Antibody Fv design against a putative molybdopterin converting factor

The target is subunit 1 of a putative molybdopterin converting factor from Lentilactobacillus parafarraginis, or one domain of it: MMEVPIKLFAMLQEQLGPEVVISLPDSVTPSLIKTAMATVYPTAKASIDTARVAINQTFAVENQRYRLTAHDEVAIIPPVSGG

The starting antibody Fv is: VH: EVKLHQSGAELVNPGASVKISCKAPGYSITKDATEWVKQRPGHGLEWIGEIYALFGLANYNEKFKDKATFTADTSSNTAYMQLSSLTSDDSAVYYCAKDDITYWGQGTTVTVSS VL: DIELTQSPSSMYASLGERVTITCKASQDIGDMLNWFQQKPGKSPKTLIYHADNLADGVPSRFSGSGSGQDYSLIISSLEFEDMGIYYCLQFFSTPFTFGGGTKLELK

Predicted structure:
């Protein structure tokens, strides 16, 4: 487990602030990150479920495994309008 | 050194279910995913899927989604894989693994009788 | 799914010989590749993790190299106990997939 700062934008930033810190395994998937966030912040679950995960300013691939280090940047980016 | 211990060999009838356990004394099952792997002659090694015990989040290989079910008990530090509706194709050695398949269990042989 | 192609599928080698086994991925896997040795009746033993890191307790005659799609396992000087089957694994994306194996036998 490691403490990972998660950058937040748009409605998530308004609900939870610009950054939160959560505990994650070293090796993660986008689905795991979102599940962990929704577990810590259940009132934001709906907003988290519709958002996408980005790692180092690139949208993460759903089936891909990422081994996080202290140098990696993780963000949760709500969708643009249109649905 | 991480040592994974699996439950013992199983001889079972067709159509039955079997539940294999995996634990690692001194290694928390919440640290990373528990991976499950099948090995049989002529089919090589096949990844069945994984479970992140802390979140109860399972990810299955599509090939095994109707065959295997993963659970975990954090209080006993034990991960489980249940195999259902067993056929001769399920006769194999099954491994658990940790840390992106770096540490391996000793394997559990499942034999489905004819 | 990401396919891993190991070469050769089997080989014979002499004690002291340098042995190279290759694993080619169907796409770039970002060095997320492990190498295992398996002896008859035993579970796999990890030799190399993340393409080129030697696992604890593994002899220094083993090394890993490569990047992108092309990876190699090298035994600098073959010893009697190195007989067995060698596998690669990618853990870059699910489903995780293994190479078909390379059987290494002593002459």
């Amino acid at each position: 487990m490691m403490e990972v700062p998660i950058k937040l934008f748009a409605m998530l930033q308004e609900q939870l602030g610009p950054e939160v810190v959560i505990s994650l395994p070293d090796s993660v998937t986008p689905s795991l990150i979102k599940t962990a966030m929704a577990t810590v912040y259940p009132t934001a679950k709906a907003s988290i479920d519709t958002a996408r995960v980005a790692i180092n300013q690139t949208f993460a691939v759903e089936n891909q495994r990422y081994r996080l280090t202290a140098h990696d940047e993780v963000a949760i980016i709500p969708p643009v309008s249109g649905g | 050194e991480v040592k994974l211990h699996q439950s013992g060999a199983e001889l079972v009838n067709p159509g039955a279910s079997v539940k294999i356990s995996c634990k690692a004394p001194g290694y928390s099952i919440t640290k990373d995913a528990t991976e499950w792997v099948k090995q049989r002659p002529g089919h090589g090694l096949e990844w069945i899927g994984e479970i992140y015990a802390l979140f109860g989040l399972a990810n299955y290989n599509e090939k095994f989604k109707d065959k295997a079910t993963f659970t975990a008990d954090t209080s006993s530090n034990t991960a489980y894989m249940q195999l259902s509706s067993l056929t001769s194709d399920d006769s194999a050695v099954y491994y658990c693994a940790k840390d992106d398949i770096t540490y391996w269990g000793q394997g559990t042989t499942v034999t489905v009788s004819s | 799914d990401i396919e891993l192609t190991q070469s050769p599928s089997s080989m014979y080698a002499s004690l002291g010989e340098r042995v190279t086994i290759t694993c080619k991925a169907s796409q770039d896997i970002g060095d997320m590749l492990n190498w295992f040795q398996q002896k008859p009746g035993k579970s796999p033993k990890t030799l190399i993790y993340h393409a080129d890191n030697l696992a604890d307790g593994v002899p220094s005659r083993f090394s890993g190299s490569g990047s992108g799609q092309d990876y190699s396992l090298i035994i600098s000087s073959l010893e009697f106990e190195d007989m067995g089957i060698y596998y690669c694994l990618q853990f870059f994306s699910t489903p995780f997939t293994f190479g078909g194996g390379t059987k290494l036998e002593l002459k």

The site spans target loop residues P25 to T29, neighboring M1, S23 and L24, a helical surface from S31 to V40, and a loop carrying N63, Q64, R65 and R67. Binder residues are marked VH or VL, unmarked residues belong to the target, and numbering runs sequentially along each chain. All structures here, and all verdicts on whether binding rises, falls or holds, are computed rather than measured. Each design alters the baseline, the best sequence so far, which is initially the starting Fv.

1. Problem: VH D100 hydrogen-bonds to S27 and forms salt bridges with R65 and R67. Would VH D100Q disrupt binding? Solution: Yes, predicted binding weakens, and the baseline stays. Glutamine keeps the bond to S27 but loses the salt bridges, suggesting that the negative charge matters beside these arginines.

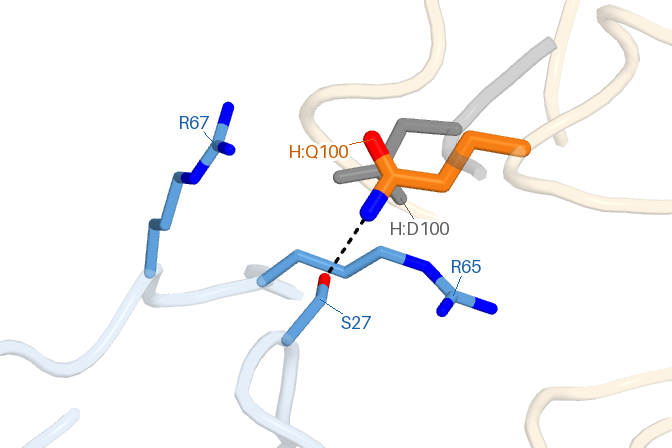
VH D100Q near S27, R65 and R67, with the old side chain gray, the new one orange and target residues blue. The close-ups each come from a single predicted structure, whose polar contacts are dashed; only those that persist from model to model count as bonds in the text.

2. Problem: VL F92 rests against Q64, and its backbone hydrogen-bonds to that of R65. What does VL F92E do to affinity? Solution: It reduces predicted affinity, so phenylalanine stays. The glutamate cannot be placed reliably, leaving no contacts from which to explain the loss.

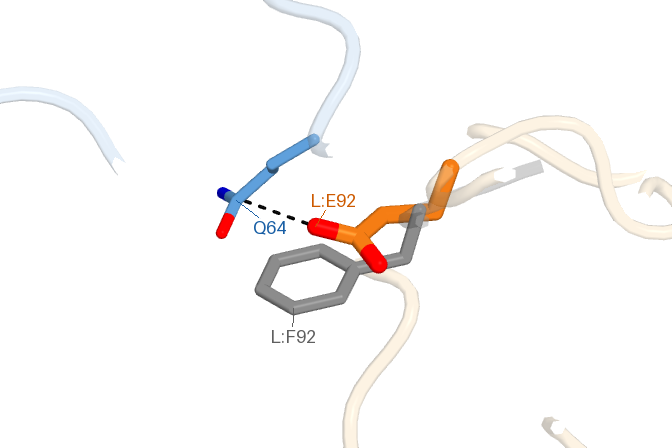
VL F92E beside target Q64.

3. Problem: VL D31 has no lasting contact with the target. True or false: VL D31G makes the Fv a weaker binder. Solution: False; modelled binding barely shifts, and the baseline is unchanged. Glycine does not engage the target either, which probably explains the indifference.

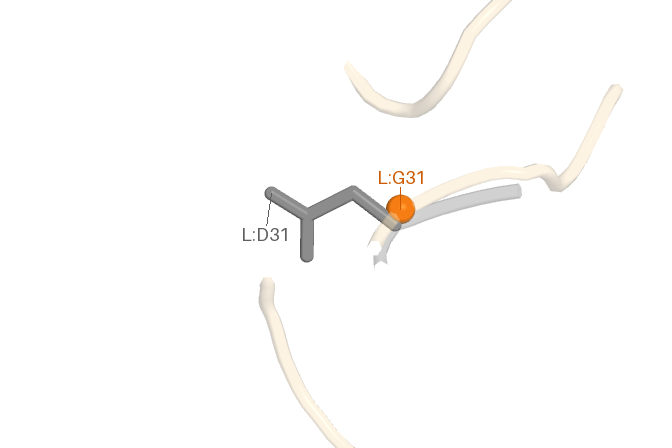
VL D31G, with no target residue near enough to show.

4. Problem: VH F55 lies against helix residues L32, T35 and A36. What happens to binding when the Fv carries VH F55Y? Solution: Binding is predicted to improve greatly, and this design becomes the baseline. Tyrosine contacts A36 and T39 and hydrogen-bonds to the S23 backbone. Its hydroxyl likely supplies a polar anchor while the ring still covers the helix.

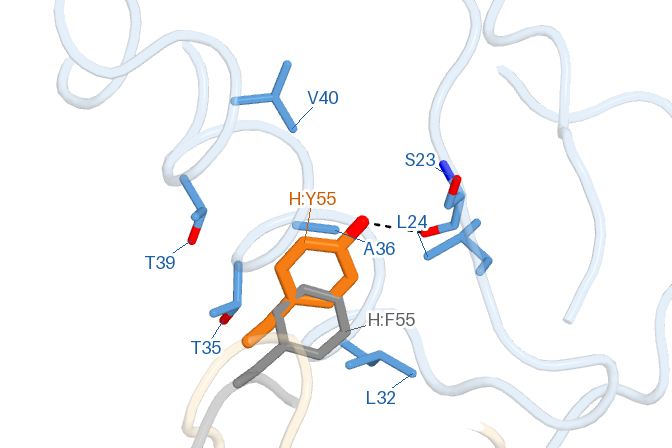
VH F55Y among target S23, L32, T35, A36 and T39.

5. Problem: VH Y55 now links the S23 backbone with A36 and T39. Would VH Y55S disrupt binding? Solution: Yes, computed binding falls sharply, and tyrosine stays. Serine only grazes L32 and T35. Elsewhere, VL M32 leaves R65, while VL T94 gains a hydrogen bond to N63. A hydroxyl seems of little use without the ring that gives it reach and covers the helix.

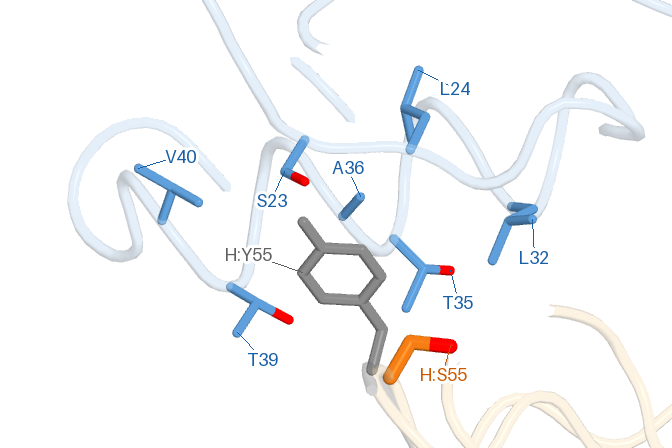
VH Y55S with target S23, L32, T35, A36 and T39.

6. Problem: VH Y52 sits against P25 and L32 and hydrogen-bonds to R65. What does VH Y52G do to affinity? Solution: It lowers predicted affinity and is not kept. Glycine makes no stable contact, so the cost probably comes from removing a side chain that joins several parts of the site.

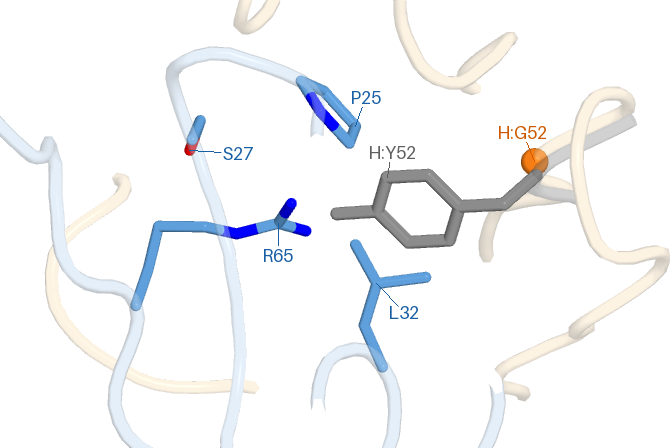
VH Y52G near target P25, S27, L32 and R65.

7. Problem: VH Y52 still meets P25, L32 and R65. True or false: VH Y52R makes the Fv a weaker binder. Solution: True, it is predicted to become much weaker, and the baseline holds. Arginine touches L32 and bonds to the S27 backbone, but brings positive charge close to R65. Repulsion may unsettle the surroundings: VH D100 loses its links to S27 and R67, and VH Y55 loses T39.

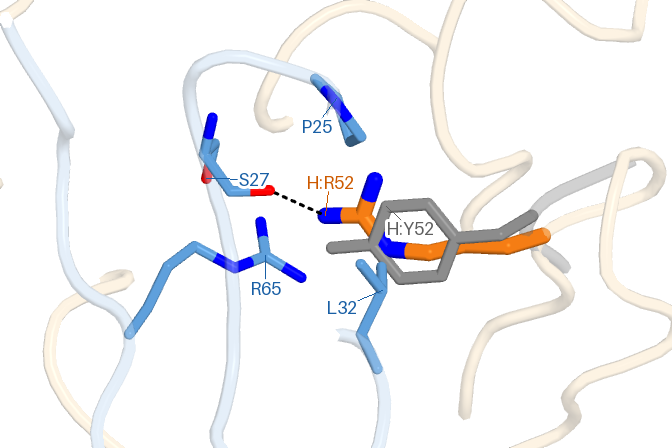
VH Y52R near target P25, S27, L32 and R65.

8. Problem: Given the same VH Y52 contacts with P25, L32 and R65, what happens to binding with VH Y52L? Solution: Modelled binding deteriorates severely, so tyrosine remains. There is no dependable geometry for the leucine to show why, although the result suggests that hydrophobicity alone is insufficient here.

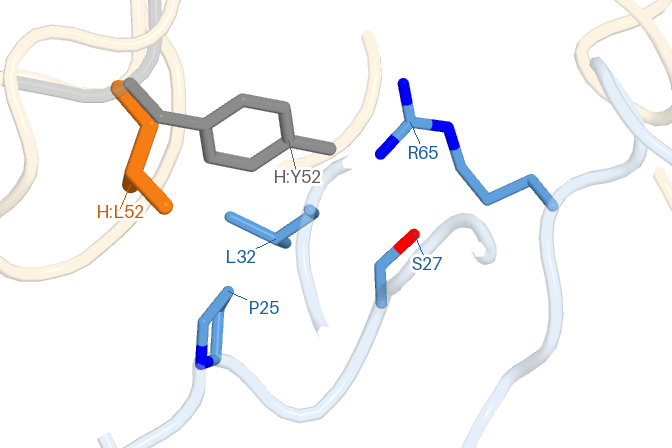
VH Y52L with target P25, S27, L32 and R65.

9. Problem: VL S93 only brushes N63 and Q64. Would VL S93M disrupt binding? Solution: No, it enhances predicted binding and joins VH F55Y in the baseline. Methionine settles against Q64, and neighboring VL T94 gains a backbone hydrogen bond to N63. The longer, flexible side chain plausibly covers surface that serine can hardly reach.

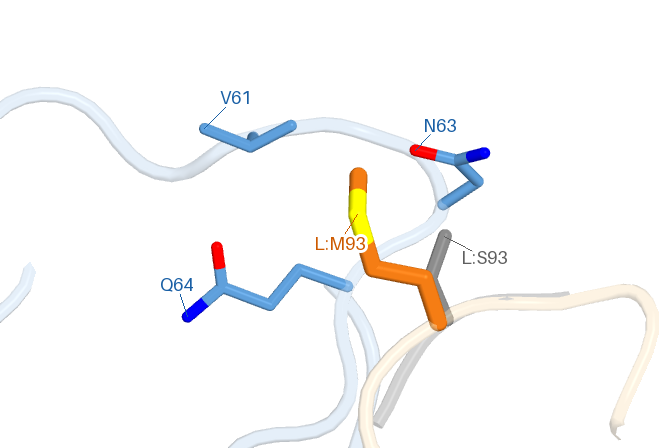
VL S93M beside target V61, N63 and Q64.

10. Problem: In this baseline, VH Y52 contacts P25 and L32 and hydrogen-bonds to R65 and the S27 backbone. What does VH Y52H do to affinity? Solution: It leaves computed affinity about the same and is not adopted. Histidine retains only the L32 contact, and VL T94 loses a hydrogen bond to N63. The contacts do not explain this tolerance; perhaps a flat aromatic ring matters more than tyrosine's hydrogen bonds.

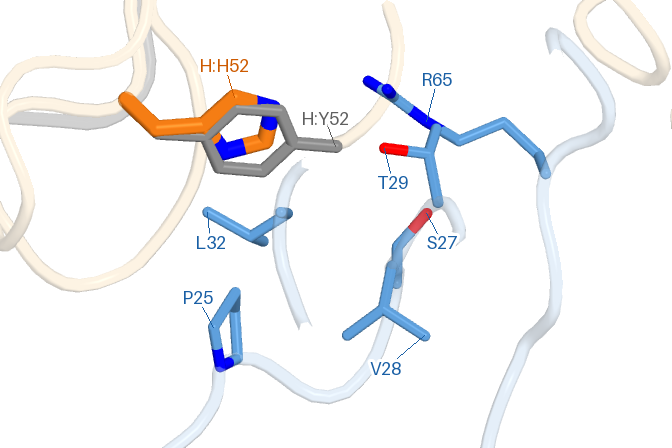
VH Y52H among target P25, S27, L32 and R65.

11. Problem: VH Y52 touches P25, S27, L32 and R65. True or false: with VL M93 present, VH Y52R weakens the binder. Solution: True, predicted binding is again far weaker, and the baseline stands. Arginine reaches S27 and L32 but still sits near R65, making charge repulsion a likely cause. VH Y55 trades S23 and T39 for T35, VH D100 loses S27, and a new contact between VL M93 and V61 does not compensate.

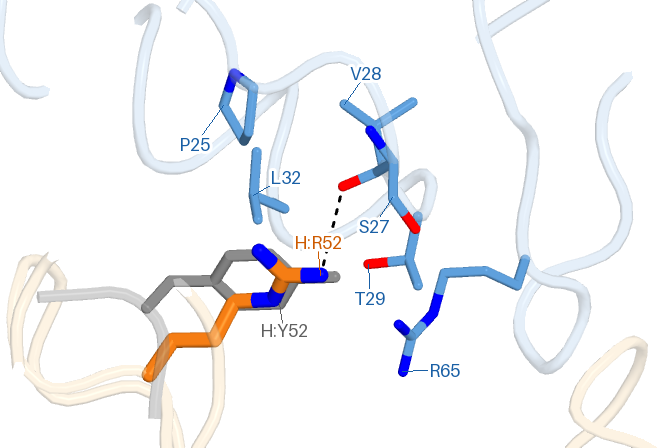
VH Y52R among target P25, S27, T29, L32 and R65.

12. Problem: VH D32 makes only glancing contact with P25. What happens to binding when the Fv carries VH D32L? Solution: Binding is expected to deteriorate markedly, so aspartate stays. Leucine finds no persistent contact. So small a change at the interface does not account for the loss; aspartate may help shape its own loop.

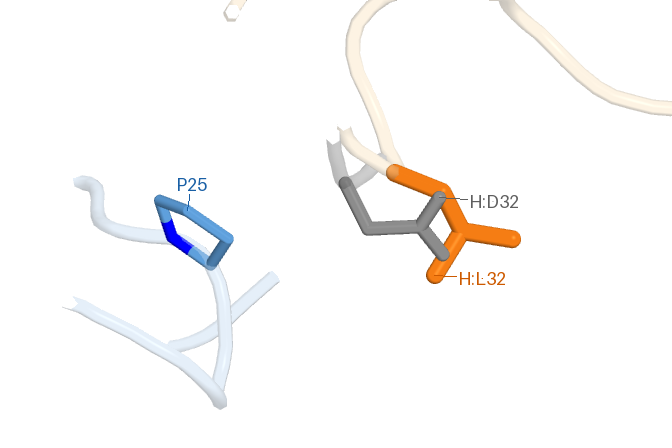
VH D32L beside target P25.

13. Problem: VL F92 leans on Q64 and pairs backbone to backbone with R65. Would VL F92L disrupt binding? Solution: No, modelled binding looks undisturbed, and the baseline is retained. Leucine preserves these interactions, although VH Y52 loses its bond to S27. Given the glutamate result, this position appears to prefer a nonpolar side chain without requiring a ring.

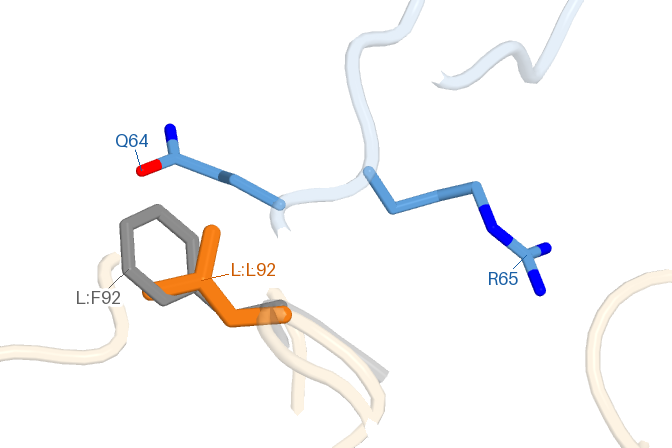
VL F92L beside target Q64 and R65.

14. Problem: VH D100 currently hydrogen-bonds to S27 and forms a salt bridge with R65. What does VH D100T do to affinity? Solution: It greatly reduces predicted affinity and is discarded. Threonine has no steady hold on the target. R65 also loses VH E35 and VL M32, and VH Y52 loses its S27 bond. Aspartate seems to help organize the network around R65.

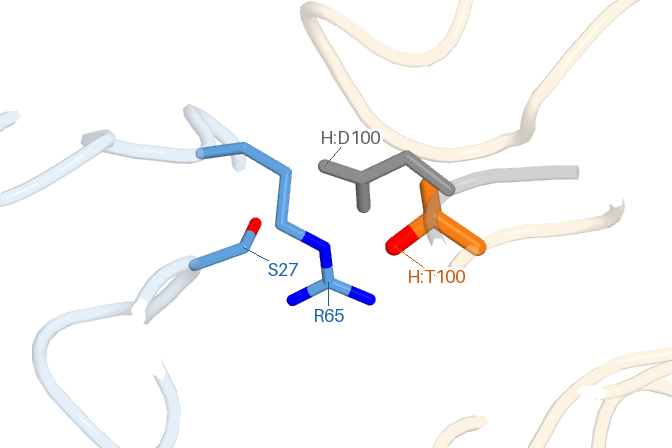
VH D100T near target S27 and R65.

15. Problem: VH D32 just skims P25. True or false: VH D32W makes the Fv a weaker binder. Solution: True, it is computed to be far weaker, and the baseline stays. Tryptophan gains no stable contact; VH K31 picks up M1, while VH L57 loses S31. As with leucine, direct contacts explain little, but a bulky hydrophobic group may distort this binder loop.

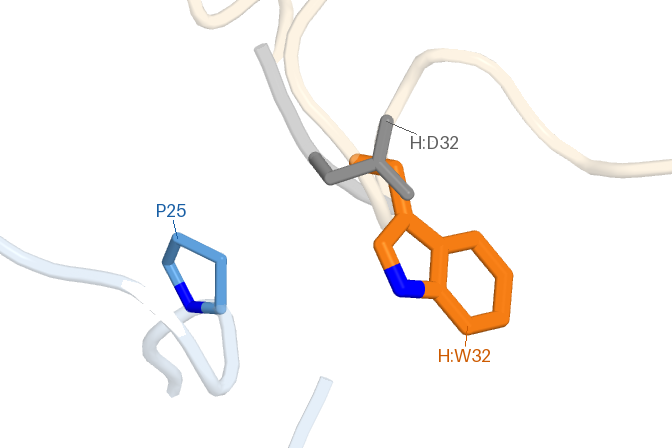
VH D32W beside target P25.

16. Problem: VH K31 lightly touches M1 and P25. What happens to binding with VH K31I? Solution: Predicted binding declines, so lysine remains. Isoleucine touches the same residues just as lightly, but VH Y52 loses its S27 bond and VH L54 loses M1. The cost may therefore be indirect.

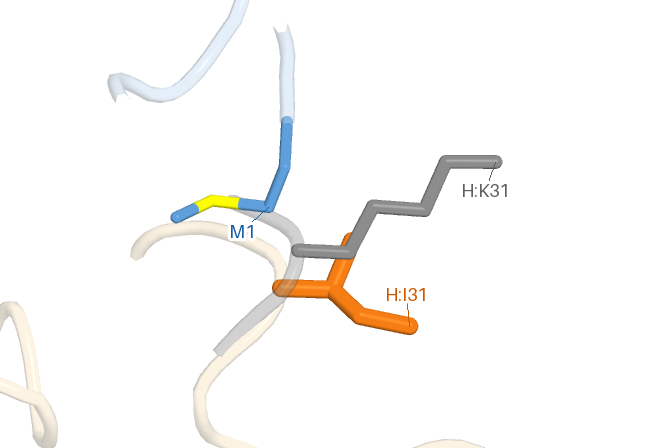
VH K31I beside target M1.

17. Problem: VH Y55 bonds to the S23 backbone and covers L32, A36 and T39. Would VH Y55I disrupt binding? Solution: Yes, modelled binding drops steeply, and tyrosine stays. Isoleucine contacts only L32 and T35. VH Y52 also loses its S27 bond, VH L54 loses M1 and VH L57 loses S31. A short, branched side chain without a hydroxyl apparently cannot keep this loop seated.

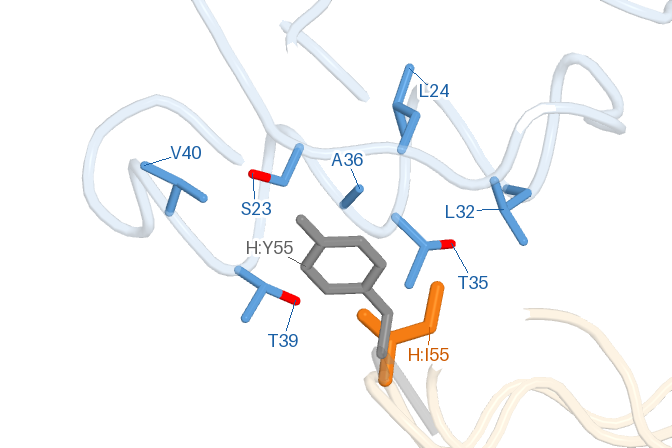
VH Y55I among target S23, L32, T35, A36 and T39.

18. Problem: VL T94 hydrogen-bonds to N63 through its backbone. What does VL T94L do to affinity? Solution: It raises predicted affinity and enters the baseline. Leucine keeps the backbone-to-backbone bond and adds side-chain packing against N63. Farther away, VH K31 gains a salt bridge with D26, and VH Y55 presses against S23. Both local packing and these distant adjustments may contribute.

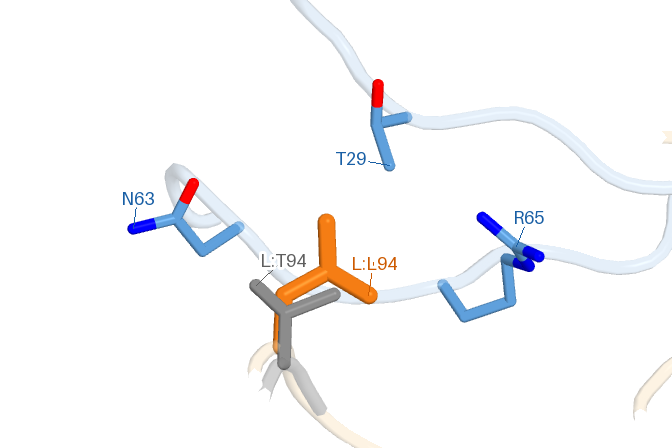
VL T94L near target T29, N63 and R65.

The best design overall carries VH F55Y, VL S93M and VL T94L, has a confidently modelled interface, and is predicted to bind far better than the start: VH: EVKLHQSGAELVNPGASVKISCKAPGYSITKDATEWVKQRPGHGLEWIGEIYALYGLANYNEKFKDKATFTADTSSNTAYMQLSSLTSDDSAVYYCAKDDITYWGQGTTVTVSS VL: DIELTQSPSSMYASLGERVTITCKASQDIGDMLNWFQQKPGKSPKTLIYHADNLADGVPSRFSGSGSGQDYSLIISSLEFEDMGIYYCLQFFMLPFTFGGGTKLELK

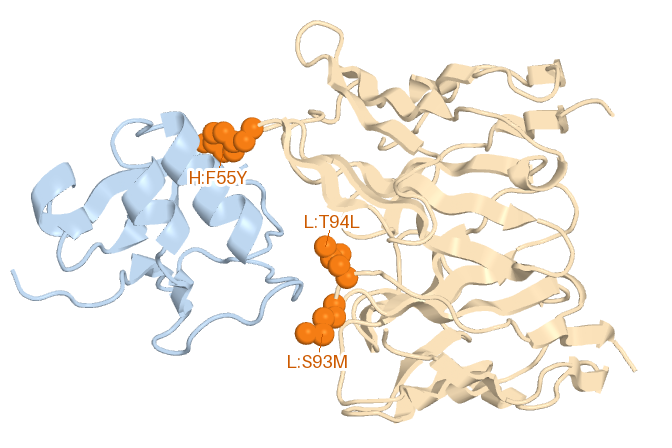
The final complex, with the target pale blue, the binder pale orange and side chains that differ from the start as orange spheres.

The predictions favor acidic partners for the target's arginines. VH E35, VH E50 and VH D100 pair with R65, while VH D99 and VH D100 pair with R67. Of these, only VH D100 is varied, and both neutral replacements lower predicted binding. VL M32 and VL F96 add packing around R65, as VL H50 does at R67.

Near the helix, the predictions favor tyrosine at VH 55, combining a ring with a hydrogen bond to the S23 backbone, and tyrosine or histidine at VH 52. VH L54 and VH L57 extend this patch. Along N63 and Q64, they favor sizable nonpolar side chains with backbone pairing intact: phenylalanine or leucine at VL 92, methionine at VL 93 and leucine at VL 94.

The modelled results argue against arginine, leucine or glycine at VH 52, serine or isoleucine at VH 55, and glutamate at VL 92. They also favor keeping VH K31 and VH D32, where hydrophobic replacements cost predicted binding even when the original contacts look slight.